# Designing a nanobody against a DinI family protein

A tryptophan on a helix marks this site on the target, a DinI family protein from Enterobacterales. Just past it runs a loop of acidic and nonpolar residues.

Target sequence: MRVEVLFDKQAKVSQPVMAALANELQKKISPQFPNARFRVASSSSTLLQVTGTKDETEYQSIQSIIQEIWEDDSWVPVN

Starting nanobody: QVQLVESGGGVVQPGRSLRLSCAASGFTSVTLLMGWYRQAPGKQRELVASITGSSGRTYYADSVKGRFTISRDNSKNTMYLQMNSLKPEDTAVYYCAKLLYSYSRGVTTVWGQGTQVTVSS

Predicted structure:
Amino acid sequence: MRVEVLFDKQAKVSQPVMAALANELQKKISPQFPNARFRVASSSSTLLQVTGTKDETEYQSIQSIIQEIWEDDSWVPVN
Amino acid sequence: QVQLVESGGGVVQPGRSLRLSCAASGFTSVTLLMGWYRQAPGKQRELVASITGSSGRTYYADSVKGRFTISRDNSKNTMYLQMNSLKPEDTAVYYCAKLLYSYSRGVTTVWGQGTQVTVSS
């Protein structure tokens, strides 16, 4: 299973924020899905993609975890 | 869609205070982080103070710690920078910025156009 978060370069999201997000994704998802792979990077467009899930229930579980990450900013670096 | 507008800049004497405001307009997303930056002539833009959107964790640059206070009023969608004991070295254009999340746009950074602060001795 793979989780990719790509930010449009025009969104100007900093490398520290992207690194912190990658760590938070691993921290929140890997306990239940230890073989998950994560990629957070800049690209030509914005994309959130979850692939290689076994069924829709697993897909929705991953999406729910990702939503919680957006709503809890404890992982966001202040500087 | 989201615009940030700074206000409250001006020319003041050393030791005086100013309060900067950053009003957000347009559709509001989840704010992950917001902050104030400044850029003096011939220098790189530097982070002055920041605050997270929900948890309220703060950062202050060493040069302003104890003199500047960042705050927000979520009901007015406005962020503030209280600048006390101003020094000539605080002279700069001050910018507000927000790191936002929305389902439709993902994560993005939005900047204001800046407000001039001049501290003349």
């Amino acid at each position: 299973m793979r989780v990719e978060v790509l930010f449009d370069k025009q969104a100007k999201v900093s490398q520290p924020v992207m690194a912190a997000l990658a760590n938070e994704l691993q921290k929140k998802i890997s306990p239940q899905f230890p073989n998950a792979r994560f990629r957070v990077a800049s690209s030509s467009s914005t994309l959130l993609q979850v692939t290689g899930t076994k069924d829709e229930t697993e897909y929705q579980s991953i999406q729910s975890i990702i939503q919680e990450i957006w709503e809890d900013d404890s992982w966001v670096p202040v500087n | 869609q989201v615009q940030l507008v700074e206000s409250g800049g001006g020319v003041v004497q050393p030791g005086r205070s100013l309060r900067l405001s950053c009003a957000a307009s347009g559709f509001t997303s989840v704010t992950l982080l917001m902050g104030w930056y400044r850029q003096a002539p011939g220098k790189q833009r530097e982070l002055v103070a920041s605050i997270t959107g929900s948890s309220g964790r703060t950062y202050y640059a060493d040069s302003v710690k104890g003199r500047f206070t960042i705050s927000r009023d979520n009901s007015k969608n406005t962020m503030y920078l209280q600048m006390n004991s101003l020094k000539p070295e605080d002279t700069a254009v001050y910018y507000c910025a927000k790191l936002l999340y929305s389902y439709s746009r993902g994560v993005t950074t939005v900047w204001g156009q800046g407000t001039q602060v001049t501290v003349s001795s």

All structures and binding outcomes here are predictions from modelled complexes, not measurements. Numbering is sequential along each chain and follows no antibody scheme. Substitutions are always in the binder.

Of the binder's recognition loops, CDR1 initially meets target V76 and V78, CDR2 follows the target loop from D73 to N79, and CDR3 reaches target W70 and the stretch from F7 to V17. Each mutant is made from, and compared with, the best design so far.

## Mutant 1: R57Y/Y101I

Binder R57, in CDR2, hydrogen-bonds to the backbone of target D73, S74 and V76. Y101, in CDR3, rests against target W70. Does R57Y/Y101I favour binding or disfavour it?

Prediction: It strongly disfavours it. No reliable binding arrangement emerges. Losing either arginine's hydrogen bonds or the ring at position 101 could be responsible.

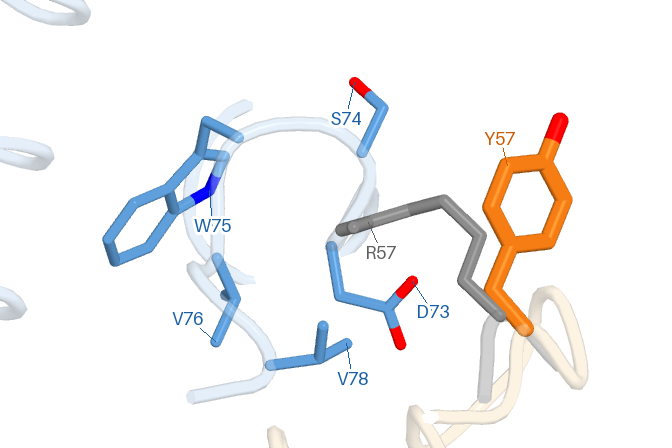
R57Y laid onto the earlier pose, with the old side chain gray, the new one orange and target D73 to V76 and V78 blue. Each close-up shows one of several predicted models, with close polar atoms joined by dashes; some don't hold up in repeat predictions, and the text doesn't count them.

## Mutant 2: V30I

Binder V30, in CDR1, only grazes target W70. Does V30I reduce binding?

Prediction: No, it greatly increases it. I30 settles against target W70, and binder L32 gains contact with target W75. The extra carbon probably closes a gap beside the tryptophan ring. V30I is carried forward.

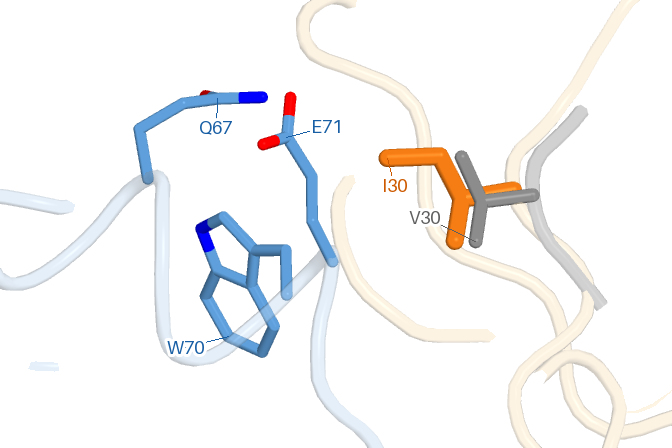
V30I beside target Q67, W70 and E71.

## Mutant 3: I30V/R105L

Binder I30 now leans on target W70, while R105, in CDR3, brushes target T46. How does I30V/R105L compare in affinity with the best design so far?

Prediction: It falls far short. V30 hardly reaches target W70, and binder L32 loses target W70 and W75, although binder Y101 gains a hydrogen bond to target Q67. L105 remains marginal. Given mutant 2, the return to valine is the likely cause.

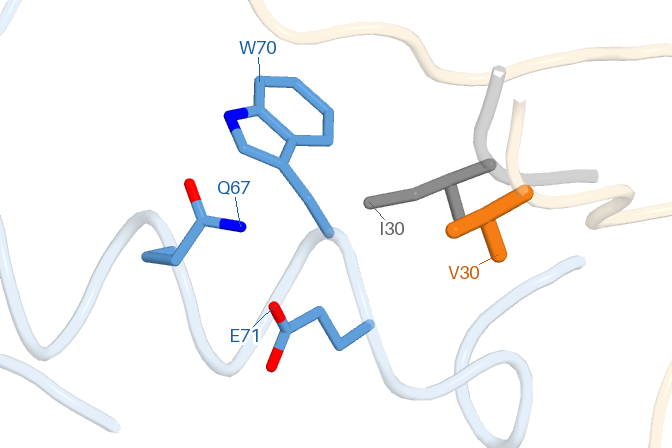
I30V beside target Q67, W70 and E71.

## Mutant 4: T52R

Binder T52, in CDR2, sits against target D73. Does T52R weaken the binder's hold?

Prediction: Yes, the hold is much reduced, and the model cannot place the binder reliably. Arginine might seem a natural partner for aspartate, but it is probably too long for this spot.

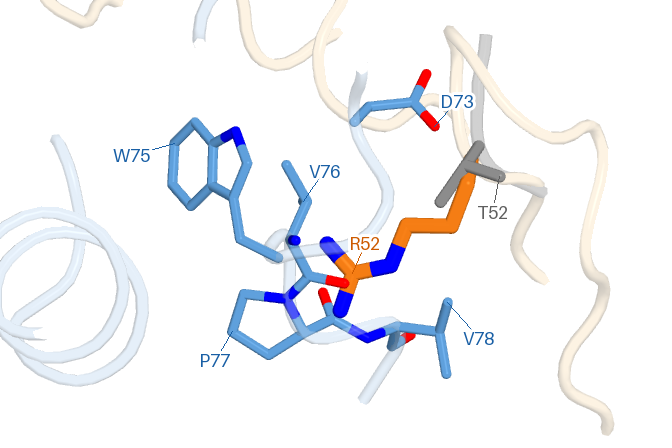
T52R laid onto the earlier pose, near target D73 and W75 to V78.

## Mutant 5: R57N/L99Y

Binder R57 bonds to the target loop's backbone, and L99, in CDR3, touches target V17. Does R57N/L99Y tighten or loosen the modelled complex?

Prediction: It loosens it greatly, leaving no dependable pose. Asparagine may be too short to reach the loop, or tyrosine too bulky at position 99. The pair does not separate these possibilities.

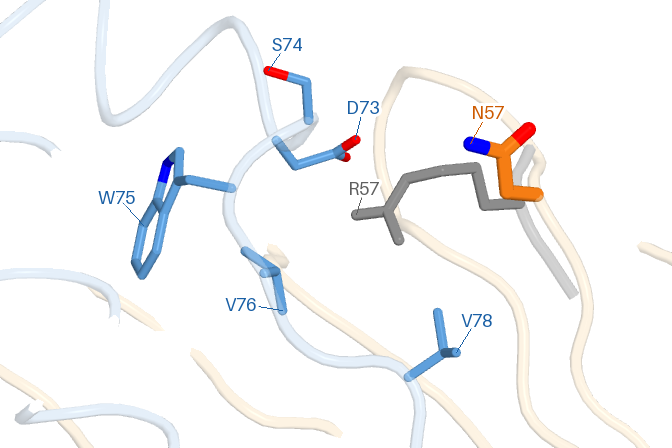
R57N laid onto the earlier pose, near target D73 to V76 and V78.

## Mutant 6: L33W/G106L

Binder L33, in CDR1, lies against target V76 and V78, while G106, in CDR3, skims target T46. Is L33W/G106L favourable or unfavourable for binding?

Prediction: Highly unfavourable. The binder's placement becomes uncertain. Both substitutions add bulk, and replacing glycine also restricts the backbone, so either could spoil the fit.

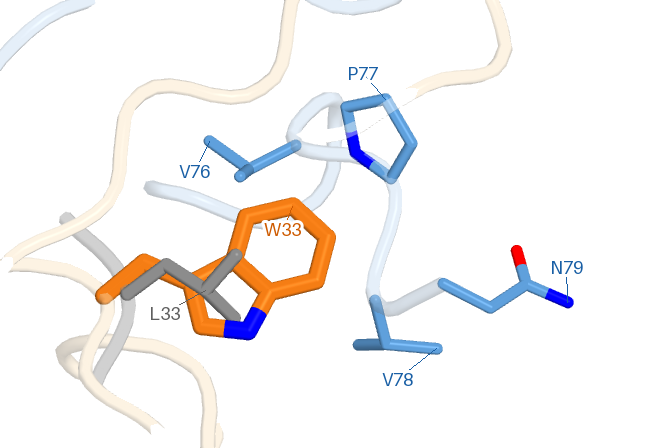
L33W laid onto the earlier pose, near target V76 to N79.

## Mutant 7: S55T/T109A

Binder S55, in CDR2, hydrogen-bonds to target D73 through both backbone and side chain. T109, in CDR3, shares a backbone hydrogen bond with target A11. Does S55T/T109A reduce binding?

Prediction: No, it increases it, and the pose shifts. T55 keeps its hydrogen bonds and also nestles against target D73, while A109 leaves target A11 for T46. Binder I30 gains target Q67 and E71, and framework Y37 bonds to the backbone of target A11. Binder L33, S50 and Y59 let go of target V78.

The new seating probably suits the site better, but neither substitution can be credited alone. Both are carried forward.

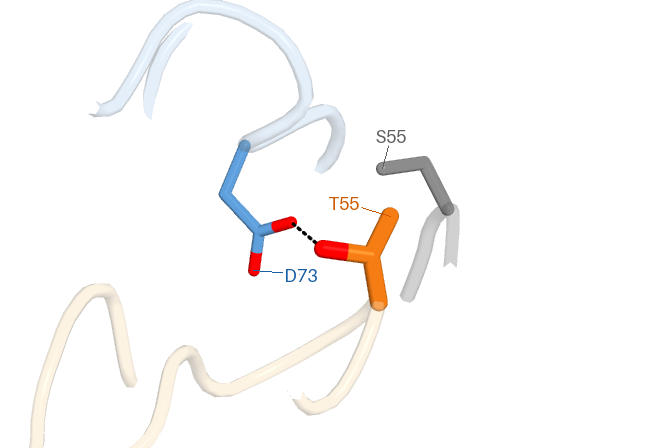
S55T beside target D73.

## Mutant 8: A109D

Binder A109 now rests on target T46. How does the affinity of A109D compare with that of the best design so far?

Prediction: It is far lower, and no trustworthy pose is found. Aspartate probably forces extra bulk and a poorly hydrated charge into a close contact.

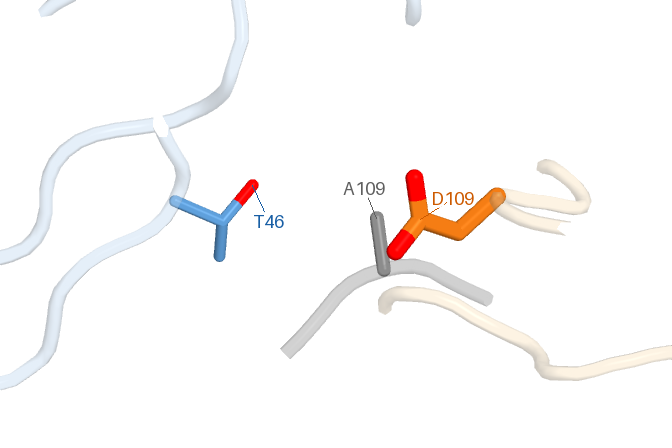
A109D beside target T46.

## Mutant 9: L99I/R105E

In the shifted pose, binder L99 meets target F7, while binder R105 has no lasting contact. Does L99I/R105E lessen the binder's grip?

Prediction: No, the grip becomes firmer. I99 still meets target F7, E105 stays free, and framework L47 gains target K12. Isoleucine's branching or the charge reversal may help, but the contacts do not settle which. Both substitutions are carried forward.

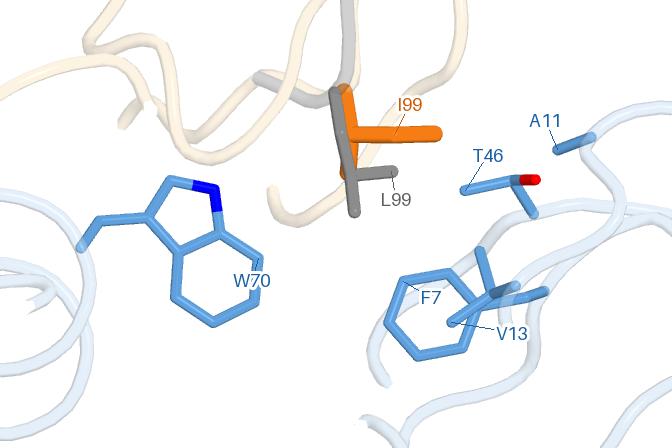
L99I among target F7, A11, V13, T46 and W70.

## Mutant 10: Y101N

Binder Y101 lies along target Q63, I66, Q67 and W70 and hydrogen-bonds to the Q63 backbone. In the model, does Y101N tighten or loosen the complex?

Prediction: It makes it much looser. N101 retains only target W70, and binder R57 loses its bond to target D73. Asparagine seems too small to cover the helix as tyrosine's ring and hydroxyl do.

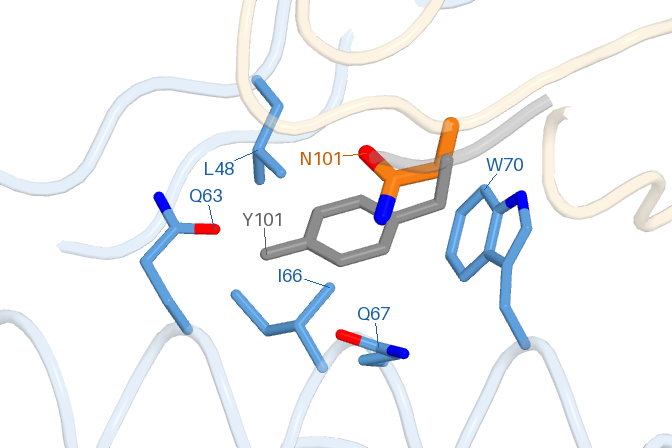
Y101N among target L48, Q63, I66, Q67 and W70.

## Mutant 11: T58V

Binder T58, in CDR2, makes no consistent contact with the target. Does T58V favour binding or disfavour it?

Prediction: Neither, it seems. V58 merely brushes target N79, so trading a hydroxyl for a methyl probably matters little here. T58 stays.

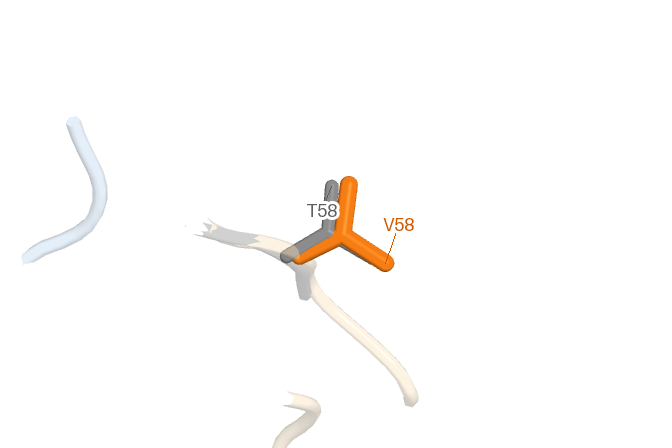
T58V, with no target residue close enough to draw.

## Mutant 12: L32Y/Y103Q

Binder L32, in CDR1, contacts target W70 and W75. Y103, in CDR3, lies on target Q63 and Q67, its backbone bonding to Q63. Does L32Y/Y103Q reduce binding?

Prediction: Yes, sharply. Y32 keeps the tryptophans and adds target V76, while Q103 hydrogen-bonds to target Q67 but loses Q63. Binder T52 and Y101 gain contacts as binder L47, R57 and V107 lose some. Crowding at position 32 or lost packing at 103 may outweigh the gains.

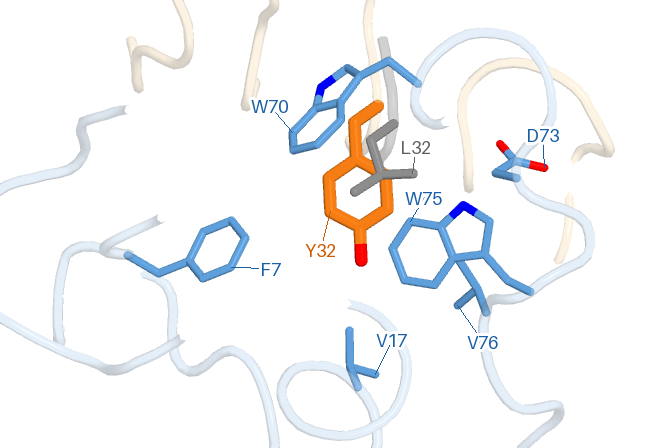
L32Y among target F7, V17, W70, D73, W75 and V76.

## Mutant 13: R57Y/Y103P

Binder R57 bonds to the target loop's backbone and lies across target S74, V76 and V78. Binder Y103 covers target Q63 and Q67. How does R57Y/Y103P compare in affinity with the best design so far?

Prediction: It matches it closely. Y57 loses the hydrogen bonds but stays against target V76 and V78, and P103 scarcely reaches target Q67. Ring packing at position 57 or proline's rigidity may offset the losses. This points to Y101I as the problem in mutant 1, although the surrounding design differs. Neither substitution is kept.

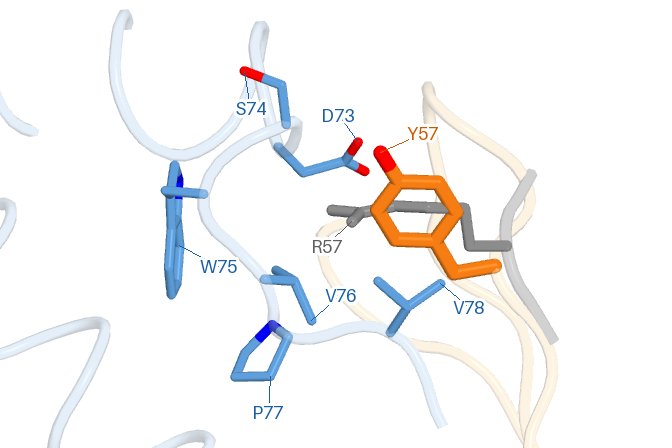
R57Y beside target D73 to V78.

## Mutant 14: T108Y

Binder T108, in CDR3, just skims target T46. Does T108Y reduce the hold on the target?

Prediction: No, the hold is about the same. Y108 also only skims that residue. Binder L100 gains a backbone hydrogen bond to target W70, while binder V107 loses target V5. The ring probably finds room at the interface's edge. T108 stays.

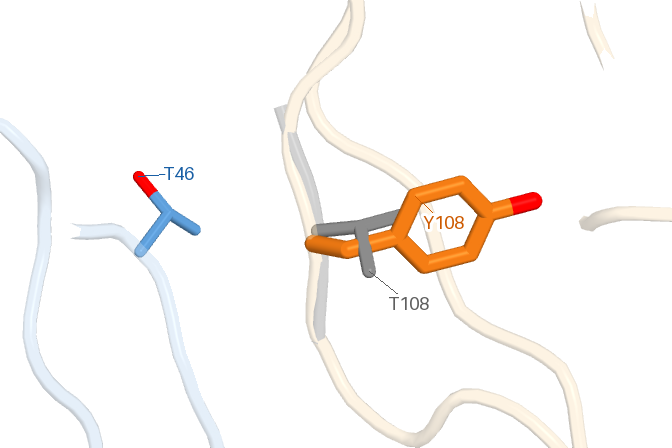
T108Y beside target T46.

## Mutant 15: I99T/G106Q

Binder I99 presses against target F7, and binder G106 grazes target L48. Does I99T/G106Q make the modelled complex tighter or looser?

Prediction: Far looser, with no convincing arrangement of the partners. Threonine may weaken a nonpolar contact, or glutamine may not fit where glycine does.

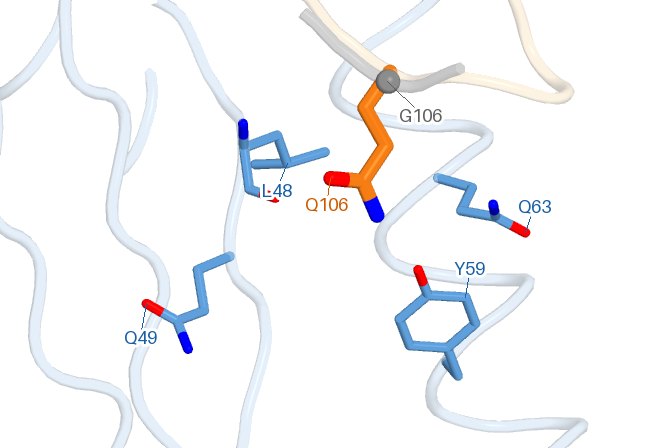
G106Q laid onto the earlier pose, near target L48, Q49, Y59 and Q63.

## Mutant 16: G53V/Y103L

Binder G53, in CDR2, bonds through its backbone to target D73, and binder Y103 rests on target Q63 and Q67. Does G53V/Y103L favour binding or disfavour it?

Prediction: It disfavours it. Both positions keep their backbone bonds, but L103 loses target Q67. Binder L32 and T52 gain contact with target D73, while binder S54 and R57 lose bonds to the backbone of target E71 and D73, respectively. Since mutant 13 tolerates losing Y103, valine distorting CDR2 is a plausible but unproven cause.

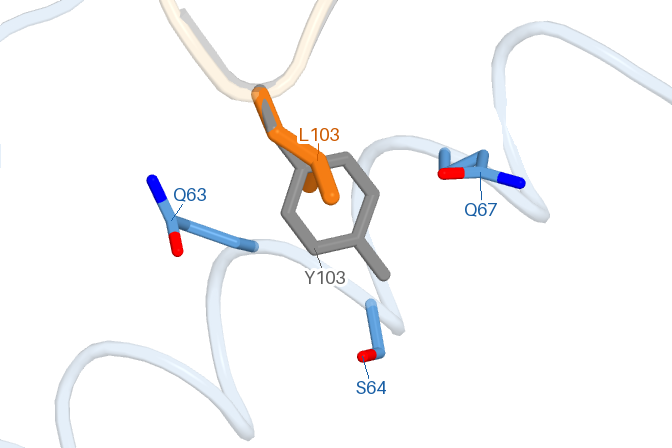
Y103L beside target Q63, S64 and Q67.

## The final design

The best design overall is mutant 9, which carries V30I/S55T/L99I/R105E/T109A. It is predicted to bind far better than the starting nanobody, and its interface is modelled with confidence.

Final sequence: QVQLVESGGGVVQPGRSLRLSCAASGFTSITLLMGWYRQAPGKQRELVASITGSTGRTYYADSVKGRFTISRDNSKNTMYLQMNSLKPEDTAVYYCAKILYSYSEGVTAVWGQGTQVTVSS

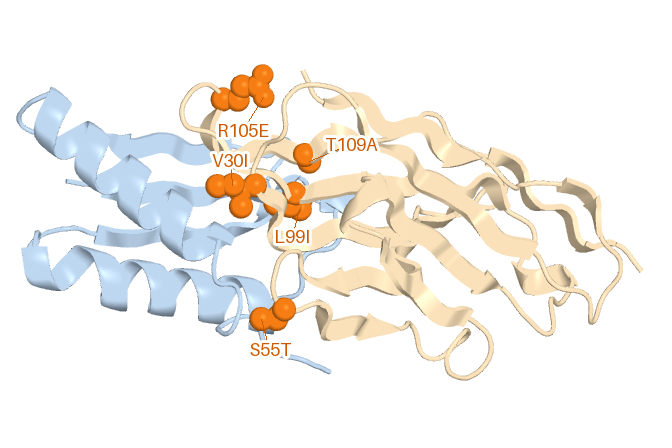
The final complex, with the target pale blue, the binder pale orange and side chains that differ from the start as orange spheres.

## What this target wants from a binder

The predictions favour nonpolar cover around target W70, supplied by binder I30, L32, Y101 and V107. The clearest preferences are isoleucine over valine at position 30 and tyrosine over asparagine at 101.

At target D73, they favour a compact hydrogen-bonding turn, binder G53, S54 and T55. Binder position 57 reaches target V76 and V78 with arginine, or with tyrosine when paired with Y103P. An aliphatic residue at binder position 99 suits target F7, and a small, uncharged one at 109 suits target T46. Framework Y37, L47 and W111 complete the interface along target Q10 to K12, while binder positions 58 and 108 appear tolerant.

The predictions argue against arginine at binder position 52 and aspartate at 109. They also discourage larger residues at 32, 33, 53 and 106, and tyrosine or threonine at 99, though these cautions rest only on paired substitutions.